# Mutating a minibinder against a DUF386 protein

The target was a DUF386 domain-containing protein from Eubacteriales, possibly a single domain of it: MEGEVFMITDYADKLHLYGDLQEYADMVLAFIEKQKKENLPAGRYDLENGVFASVQSYTTRPLEGSQMESHKKYCDLQYLIEGKEKIYWASLRNLTVENDMTPESDSILYVAGPWQGYTVLEPGMFGFYAPDDGHMPGVAADEPAPAKKIVFKIPVK

The starting design was an 86-residue minibinder: MLSPERREELARFAADILRVNRIEFKDGIVTLRAEAFLSYVEAGKSPEVVKNALQDVQNAILSSPPTPPNEKILERIQGFLEELDQ

Predicted structure:
Amino acid sequence: MEGEVFMITDYADKLHLYGDLQEYADMVLAFIEKQKKENLPAGRYDLENGVFASVQSYTTRPLEGSQMESHKKYCDLQYLIEGKEKIYWASLRNLTVENDMTPESDSILYVAGPWQGYTVLEPGMFGFYAPDDGHMPGVAADEPAPAKKIVFKIPVK
Amino acid sequence: MLSPERREELARFAADILRVNRIEFKDGIVTLRAEAFLSYVEAGKSPEVVKNALQDVQNAILSSPPTPPNEKILERIQGFLEELDQ
């Protein structure tokens, strides 16, 4: 199948509702429960089938100066543990490449441009971004504030 | 406010990160985050701004495959982040 997978956002206990995510839902939910139980430190955690989880702590930043990005080798599933965050979205067709660092870094950065939407993540929510989804995570919902999340990196098939 | 000694120490650390990731691994995203971190240190930005930039370096490395030099860098990052909170 060569159709695009559009971004998805919801609470993680609904992961099984999304056909594109059903394959990964048990693995993702199991790691979320492990993190909740053990309060895992910031780090990289390898899962199955080439999936890994990056546990991250950071301070959200203002929209001004934030940058839209995309990835070619992995889809992102970003799950918020603590805090509150805006993640902006745009289809790549509406973006202009500023810095293509692939393949060595799996990241493309885009010239500041129009976004087409955003999600406000609260703890327990996720955003899923496929390669055609430009996303700008880490944006403060109100004022810059501490946050913690898990970024699952899911290999593109 | 960072002391001049601490600023010099952090600048040397940023240079170490750049040496490893610009030349050996050619990791463009880690390199960009480390360049921003160095820039804020050299500009005399507050400990909070410098801490945030260093967390961006940490998170960029955590999104990449592990390498022995970057694992050592991650340990040093954690140490500096704790100091910057003081």

The site lay across several target strands and nearby loops. Binder helix 2 and the loop before it met target Met101, Ser105 and Leu109. Helix 3 ran past target Gln56, Ser57, Thr59 and Arg61, and the following loop lay against target Arg44. Below, target residues are labelled as such, and all others belong to the binder.

Nothing was measured in a lab, so every structure and every effect described here is a computed prediction. Each mutant was built on the current lead, the best design up to that point, and compared with it.

## Lysine in place of Leu32, glutamate in place of Pro68

This pair was predicted to be neutral, and the starting design remained the current lead. Leu32, in helix 2, had packed against target Met101, whereas lysine only grazed target Gln67. Hydrogen bonds from Asp27 and the Gly28 backbone to target Ser105 also disappeared, suggesting that these contacts were dispensable. Position 68, in helix 4, made no lasting contact with either side chain.

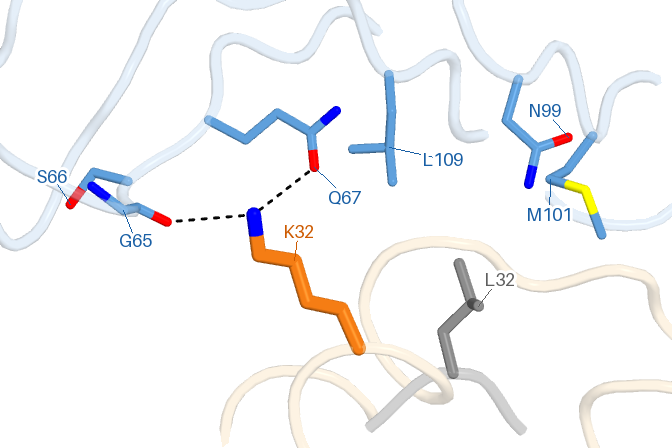
Lysine in place of Leu32 near target Gln67, Met101 and Leu109, with the old side chain gray, the new one orange and target residues blue. Only one of the repeated predictions is pictured each time, with dashes for its possible hydrogen bonds; the text goes by what most predictions agree on, which may be fewer bonds.

## Tryptophan in place of Arg33, aspartate in place of Asn59 and Pro66

The mutant came out far behind in the prediction, with no reliable placement on the target. Asn59, in helix 3, had rested against target Gln56 and hydrogen-bonded to the backbone of target Ser57. Aspartate has a similar shape but lacks the amide hydrogen-bond donor, which may have mattered. However, the loop also lost Pro66, which had leaned on target Arg44, and helix 2 gained a bulky ring where Arg33 had made no stable contact. The blame could not be divided.

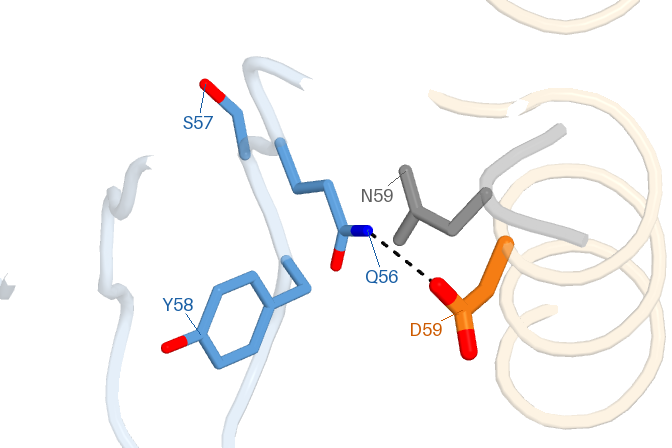
Aspartate in place of Asn59, with target Gln56, Ser57 and Tyr58.

## Valine in place of Phe25, aspartate in place of Glu71

Predicted affinity was higher, and this mutant became the current lead. Neither Phe25, in helix 1, nor Glu71, in helix 4, had held onto the target, and their smaller replacements only brushed target Glu104 and Arg44, respectively. Elsewhere, the Ile61 backbone gained a hydrogen bond to target Arg44. The benefit may have been indirect, since the mutated residues' own contacts explained little.

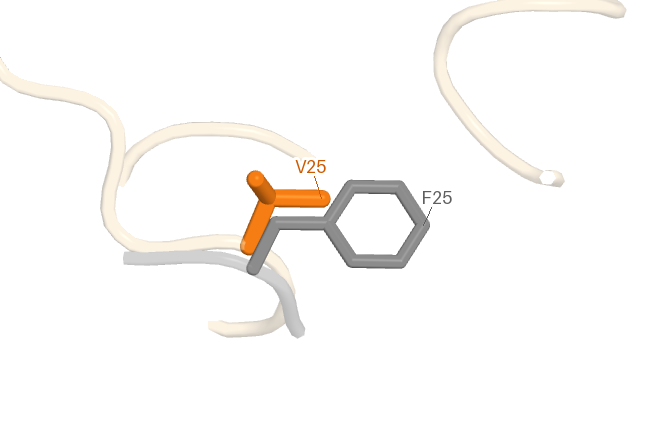
Valine in place of Phe25, with no target residue near enough to be drawn.

## Asparagine in place of Asp27, methionine in place of Asn59

These mutations were predicted to be strongly deleterious and were dropped. In the loop before helix 2, asparagine kept the packing and hydrogen bond that Asp27 had made with target Ser105. Methionine lay against target Gln56 and Tyr58, but its nonpolar side chain could not reproduce the bond to the target Ser57 backbone. The backbones of Ile61 and Ser64 also released target Arg44. Position 59 was therefore the likelier source of the loss.

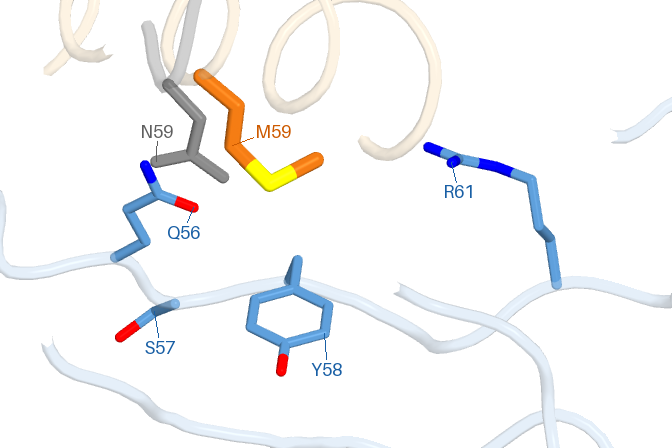
Methionine in place of Asn59, with target Gln56, Ser57, Tyr58 and Arg61.

## Histidine in place of Asp56, methionine in place of Asn59

This mutant scored far below the current lead. Asp56, in helix 3, had formed a salt bridge with target Arg61, while histidine, usually uncharged, only skimmed target Tyr58, Thr59 and Arg61. Methionine again traded the bond to target Ser57 for contact with target Tyr58. A new hydrogen bond from Asn52 to the target Thr59 backbone apparently did not compensate.

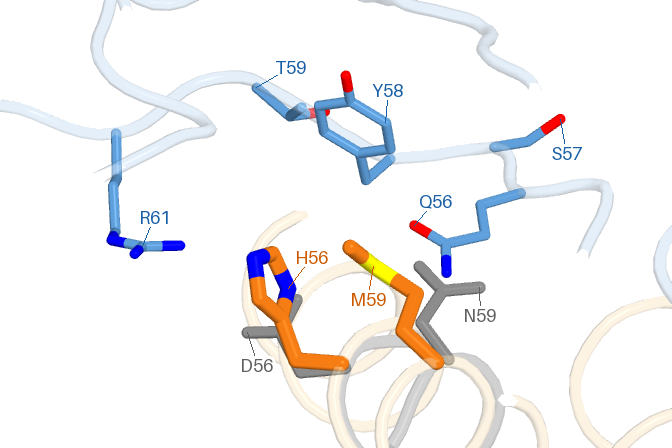
Histidine in place of Asp56 and methionine in place of Asn59, with target residues Gln56 through Thr59 and Arg61.

## Proline in place of Gly28, lysine in place of Leu32, aspartate in place of Ala36

The three mutations, all in helix 2, came out ahead in the prediction and joined Val25 and Asp71 in the current lead. Gly28 had hydrogen-bonded to target Ser105 through its backbone, whereas proline packed against target Asn99 and Ser107. Position 32 moved from target Met101 to target Leu109, a nonpolar partner suited to lysine's long hydrocarbon stem. Position 36 still had no settled contact.

Nearby, Lys26 came to rest on target Met101 and Glu104. Ile29 left target Met101 for target Glu69, and both it and Asp27 lost hydrogen bonds to target Ser105. Proline can rigidify the start of a helix and may have favored this new seating. Lys32 had brought no gain in its earlier pairing, but no mutant isolated the cause.

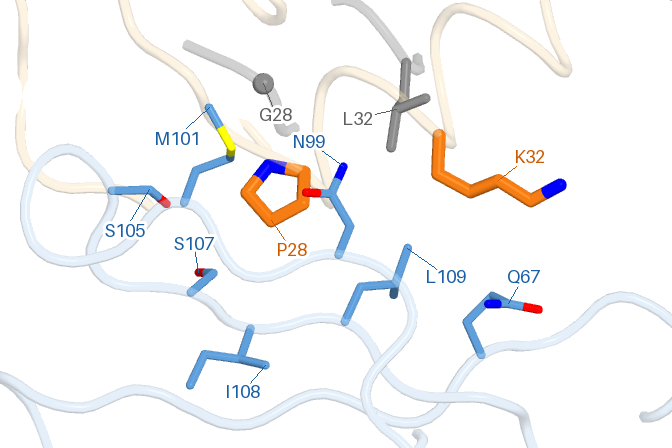
Proline in place of Gly28 and lysine in place of Leu32, with target Asn99, Met101, Ser105, Ser107 and Leu109.

## Threonine in place of Val25, arginine in place of Ile29

Predicted affinity was much lower, so neither mutation was kept. Threonine, like valine, stayed at the fringe near target Ser105. Ile29 had packed against target Glu69 and Ser107. Arginine made a salt bridge to the former and a hydrogen bond to the latter, and reached target Leu109. Yet the binder shifted, with Lys26 leaving target Met101 and Glu104 and Pro28 leaving target Asn99. The long side chain may have won its attractive contacts at the expense of the overall fit.

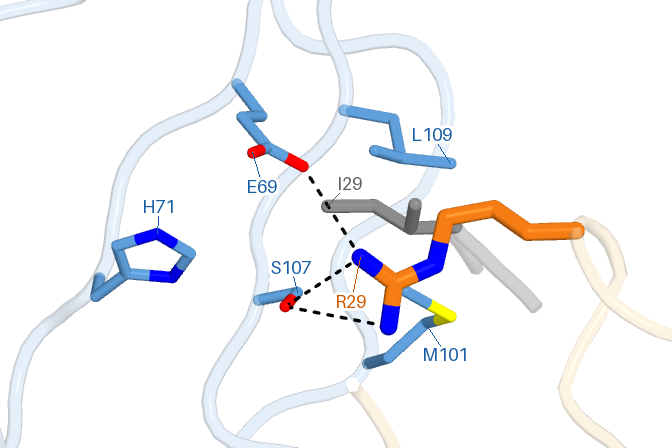
Arginine in place of Ile29, with target Glu69, His71, Ser107 and Leu109.

## Methionine in place of Asn59, alanine in place of Ser63

The prediction put this mutant far behind the current lead. In that lead, Asn59 bonded to target Gln56 through its own backbone as well as to the target Ser57 backbone. Methionine kept only packing, against target Gln56 and Tyr58. Further along helix 3, Ser63 had hydrogen-bonded to target Gln56 and, through its backbone, to target Lys153. Alanine, lacking the hydroxyl, merely brushed target Phe52 and Lys153. Much of the polar network around target Gln56 was gone.

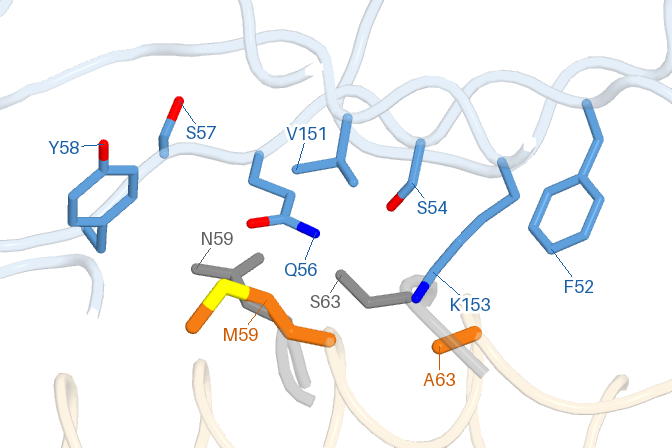
Methionine in place of Asn59 and alanine in place of Ser63, with target Phe52, Gln56, Ser57, Tyr58 and Lys153.

## Asparagine in place of Asp27, histidine in place of Asp56, methionine in place of Asn59

This combination was predicted to be deleterious and was set aside. Asn27 sat more closely against target Ser105 than aspartate had. His56 gave up the salt bridge but packed against target Tyr58 and Arg61 and hydrogen-bonded to the target Thr59 backbone. Met59 again lacked asparagine's hydrogen bonds, and the Leu62 backbone lost its bond to target Ser54. Added packing seemed a poor substitute for polar contacts along these strands.

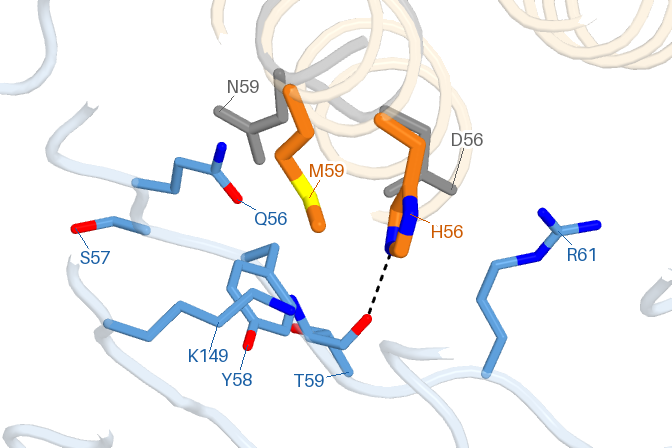
Histidine in place of Asp56 and methionine in place of Asn59, with target Gln56, Ser57, Tyr58, Thr59 and Arg61.

## Alanine in place of Asn52, methionine in place of Asn59, alanine in place of Ser63

Predicted affinity was far lower, and the complex could not be modelled with confidence. The mutations stripped helix 3 of side chains that had hydrogen-bonded to target Thr59, Ser57 and Gln56, respectively. Without the Asn52 mutation the binder had still found a pose, so this residue may help position the helix when other bonds are missing.

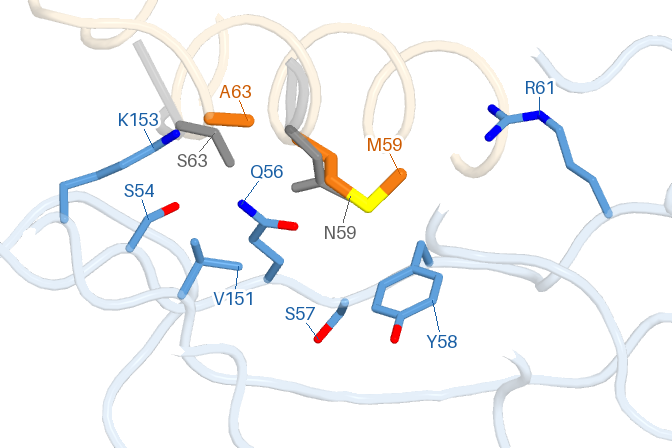
Methionine in place of Asn59 and alanine in place of Ser63, with target Ser54, Gln56, Ser57 and Lys153.

## Histidine in place of Asp56, methionine in place of Asn59

On the lead carrying Pro28, this pair again scored below its parent, though less severely than before. His56 lay against target Arg61 without a salt bridge, and Met59 against target Gln56 and Tyr58 without hydrogen bonds. Lys26 also lost its hold on target Met101 and Glu104. The outcome resembled that of the same pair with Asn27 added, suggesting that the amide at position 27 made little difference.

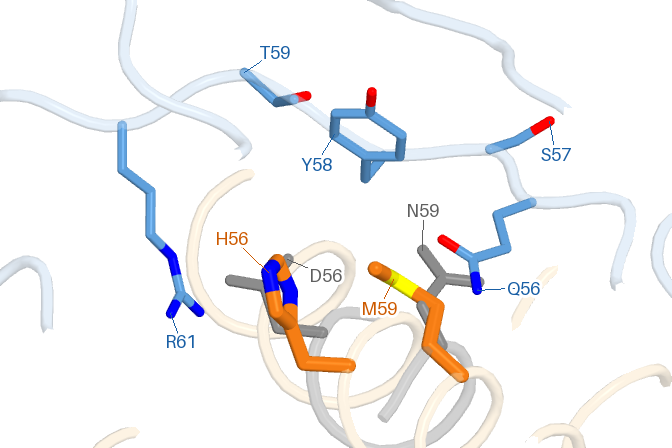
Histidine in place of Asp56 and methionine in place of Asn59, with target Gln56, Ser57, Tyr58 and Arg61.

## Glutamate in place of Ile23, histidine in place of Asp56, alanine in place of Ser63

The mutant came out about level in the prediction, and the current lead stood. Position 23, in helix 1, had no lasting contact before or after. His56 exchanged the salt bridge for packing on target Tyr58 and Arg61 and a bond to the target Thr59 backbone. Ala63 lost serine's hydrogen bonds and only grazed the strands.

This comparison was informative because His56 and Ala63 had each fared poorly alongside Met59, yet were tolerated together with Asn59 intact. Unless Glu23 masked a cost, methionine was probably the main cause of those losses.

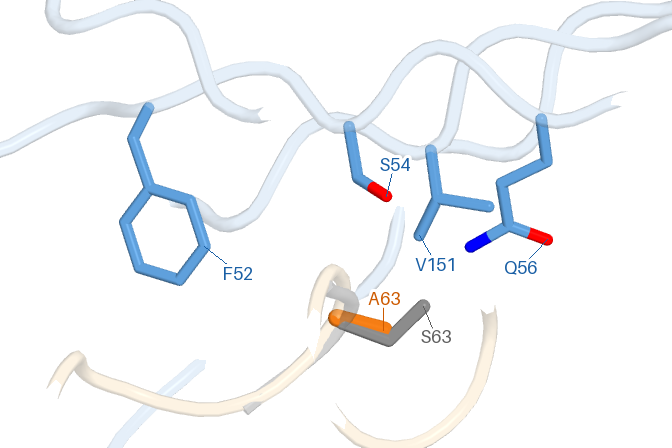
Alanine in place of Ser63, with target Phe52, Ser54, Gln56 and Val151.

## Tryptophan in place of Lys32, tyrosine in place of Asn52 and Pro65

Predicted affinity was lower, and the aromatic residues were not retained. Trp32 kept lysine's contact with target Leu109 and added target Asn99. Tyr52 replaced the bond to target Thr59 with packing from target Thr59 to Pro62 and hydrogen bonds to target Thr60 and Arg61. In the loop, Pro65 had rested on target Tyr74 and Asp106, whereas tyrosine met target Phe52 and Tyr74. The binder shifted and Lys26 lost its packing, so the rings may have been too bulky for the earlier fit.

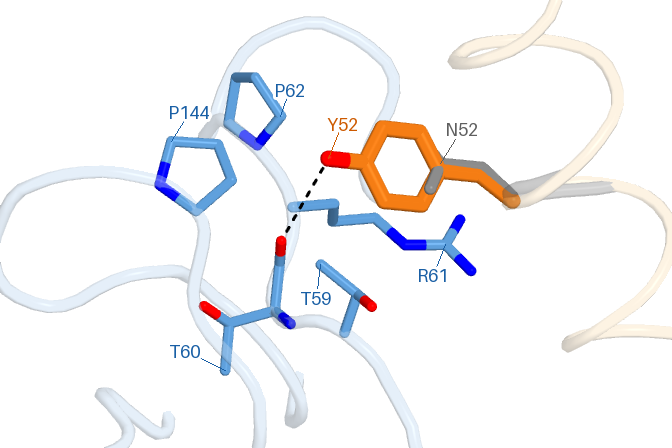
Tyrosine in place of Asn52, with the old binder laid onto the new pose beside target Thr59, Thr60, Arg61 and Pro62.

## Proline in place of Asp27, alanine in place of Ile29, valine in place of Ile61

These mutations were predicted to be highly deleterious, leaving no credible pose. Asp27 had only brushed target Ser105, but proline directly before Pro28 would constrain the loop. Alanine removed most of the side chain that had packed on target Glu69 and Ser107. Ile61, in helix 3, had bonded to target Arg44 through its backbone, which valine could in principle also do. The changes around helix 2 were plausible causes, though none was tested alone.

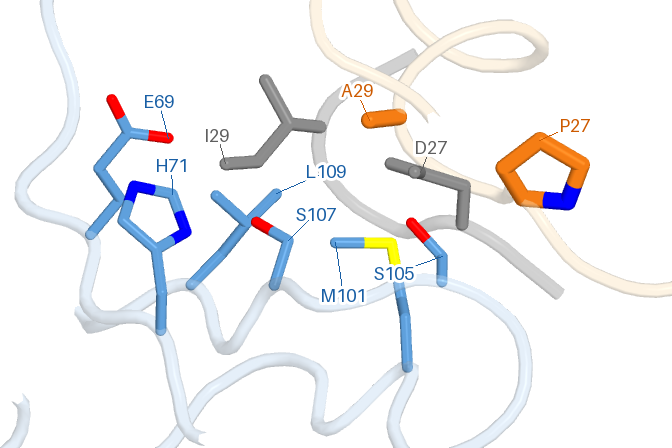
Proline in place of Asp27 and alanine in place of Ile29, with target Glu69, Ser105, Ser107 and Leu109.

## Leucine in place of Asn52, asparagine in place of Ser63, proline in place of Asp71

The mutant scored below the current lead and was not kept. Leu52 touched target Thr59 but could not supply asparagine's hydrogen bond. Asn63 bonded to target Ser54 and Gln56 while losing the link to target Lys153. Asp71, which in this lead formed a salt bridge with target Arg44, gave way to a proline with no stable contact. Pro66 also left that arginine, although Pro69 moved against it, and the Asn59 backbone released target Gln56. Any of these losses could have contributed.

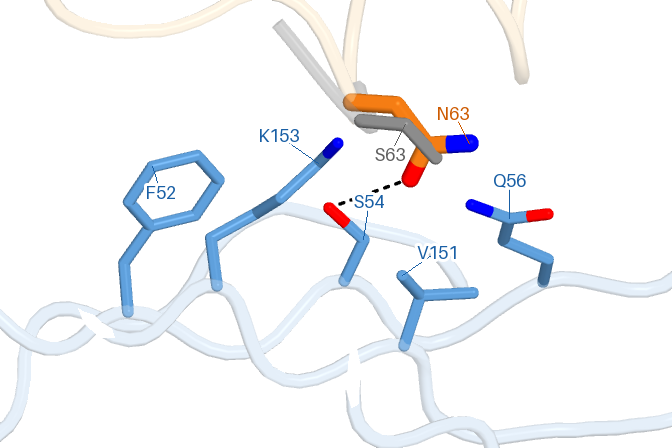
Asparagine in place of Ser63, with target Phe52, Ser54, Gln56 and Lys153.

## The final design

The best design carried valine in place of Phe25, proline in place of Gly28, lysine in place of Leu32, aspartate in place of Ala36 and aspartate in place of Glu71. It came out far ahead of the start in the prediction, with a confidently modelled interface.

Its sequence was: MLSPERREELARFAADILRVNRIEVKDPIVTKRAEDFLSYVEAGKSPEVVKNALQDVQNAILSSPPTPPNDKILERIQGFLEELDQ

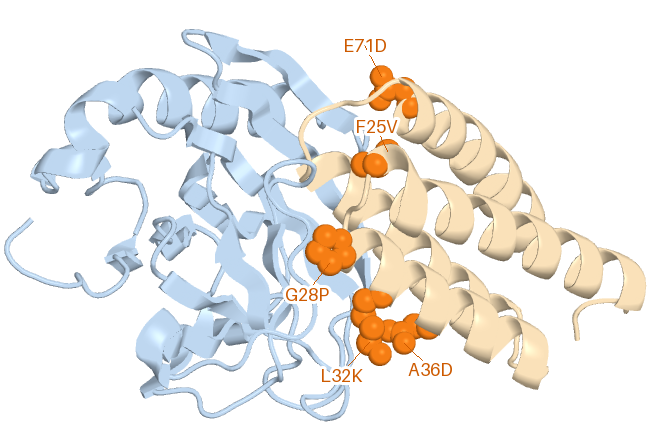
The final complex, with the target pale blue, the binder pale orange and side chains that differ from the start as orange spheres.

## What the predictions favor for this target

The clearest preference was for asparagine at binder position 59, whose amide can bond to the target Ser57 backbone beside target Gln56. Every mutant with methionine or aspartate there fell behind, although always with other mutations present. Asn52, facing target Thr59, also appeared worth keeping. Asp56 and Ser63 suited target Arg61 and Gln56 but seemed replaceable.

Target Arg44 was held by the Ile61 and Ser64 backbones, the Pro66 ring and the Asp71 carboxylate, so the predictions favor preserving that loop shape and a nearby acid. Around helix 2 they favor Pro28 against target Asn99 and Ser107, a medium-sized nonpolar residue such as Ile29 against target Glu69 and Ser107, and the long stems of Lys26 and Lys32 against target Met101 and Leu109, respectively.

The changes to avoid, judging from these combined mutations, were loss of the amide at position 59, a much longer or shorter residue at 29, and large aromatics added together at 32, 52 and 65. Extra contacts did not raise predicted affinity when they came with a shifted binder or the loss of Asn59's hydrogen bonds.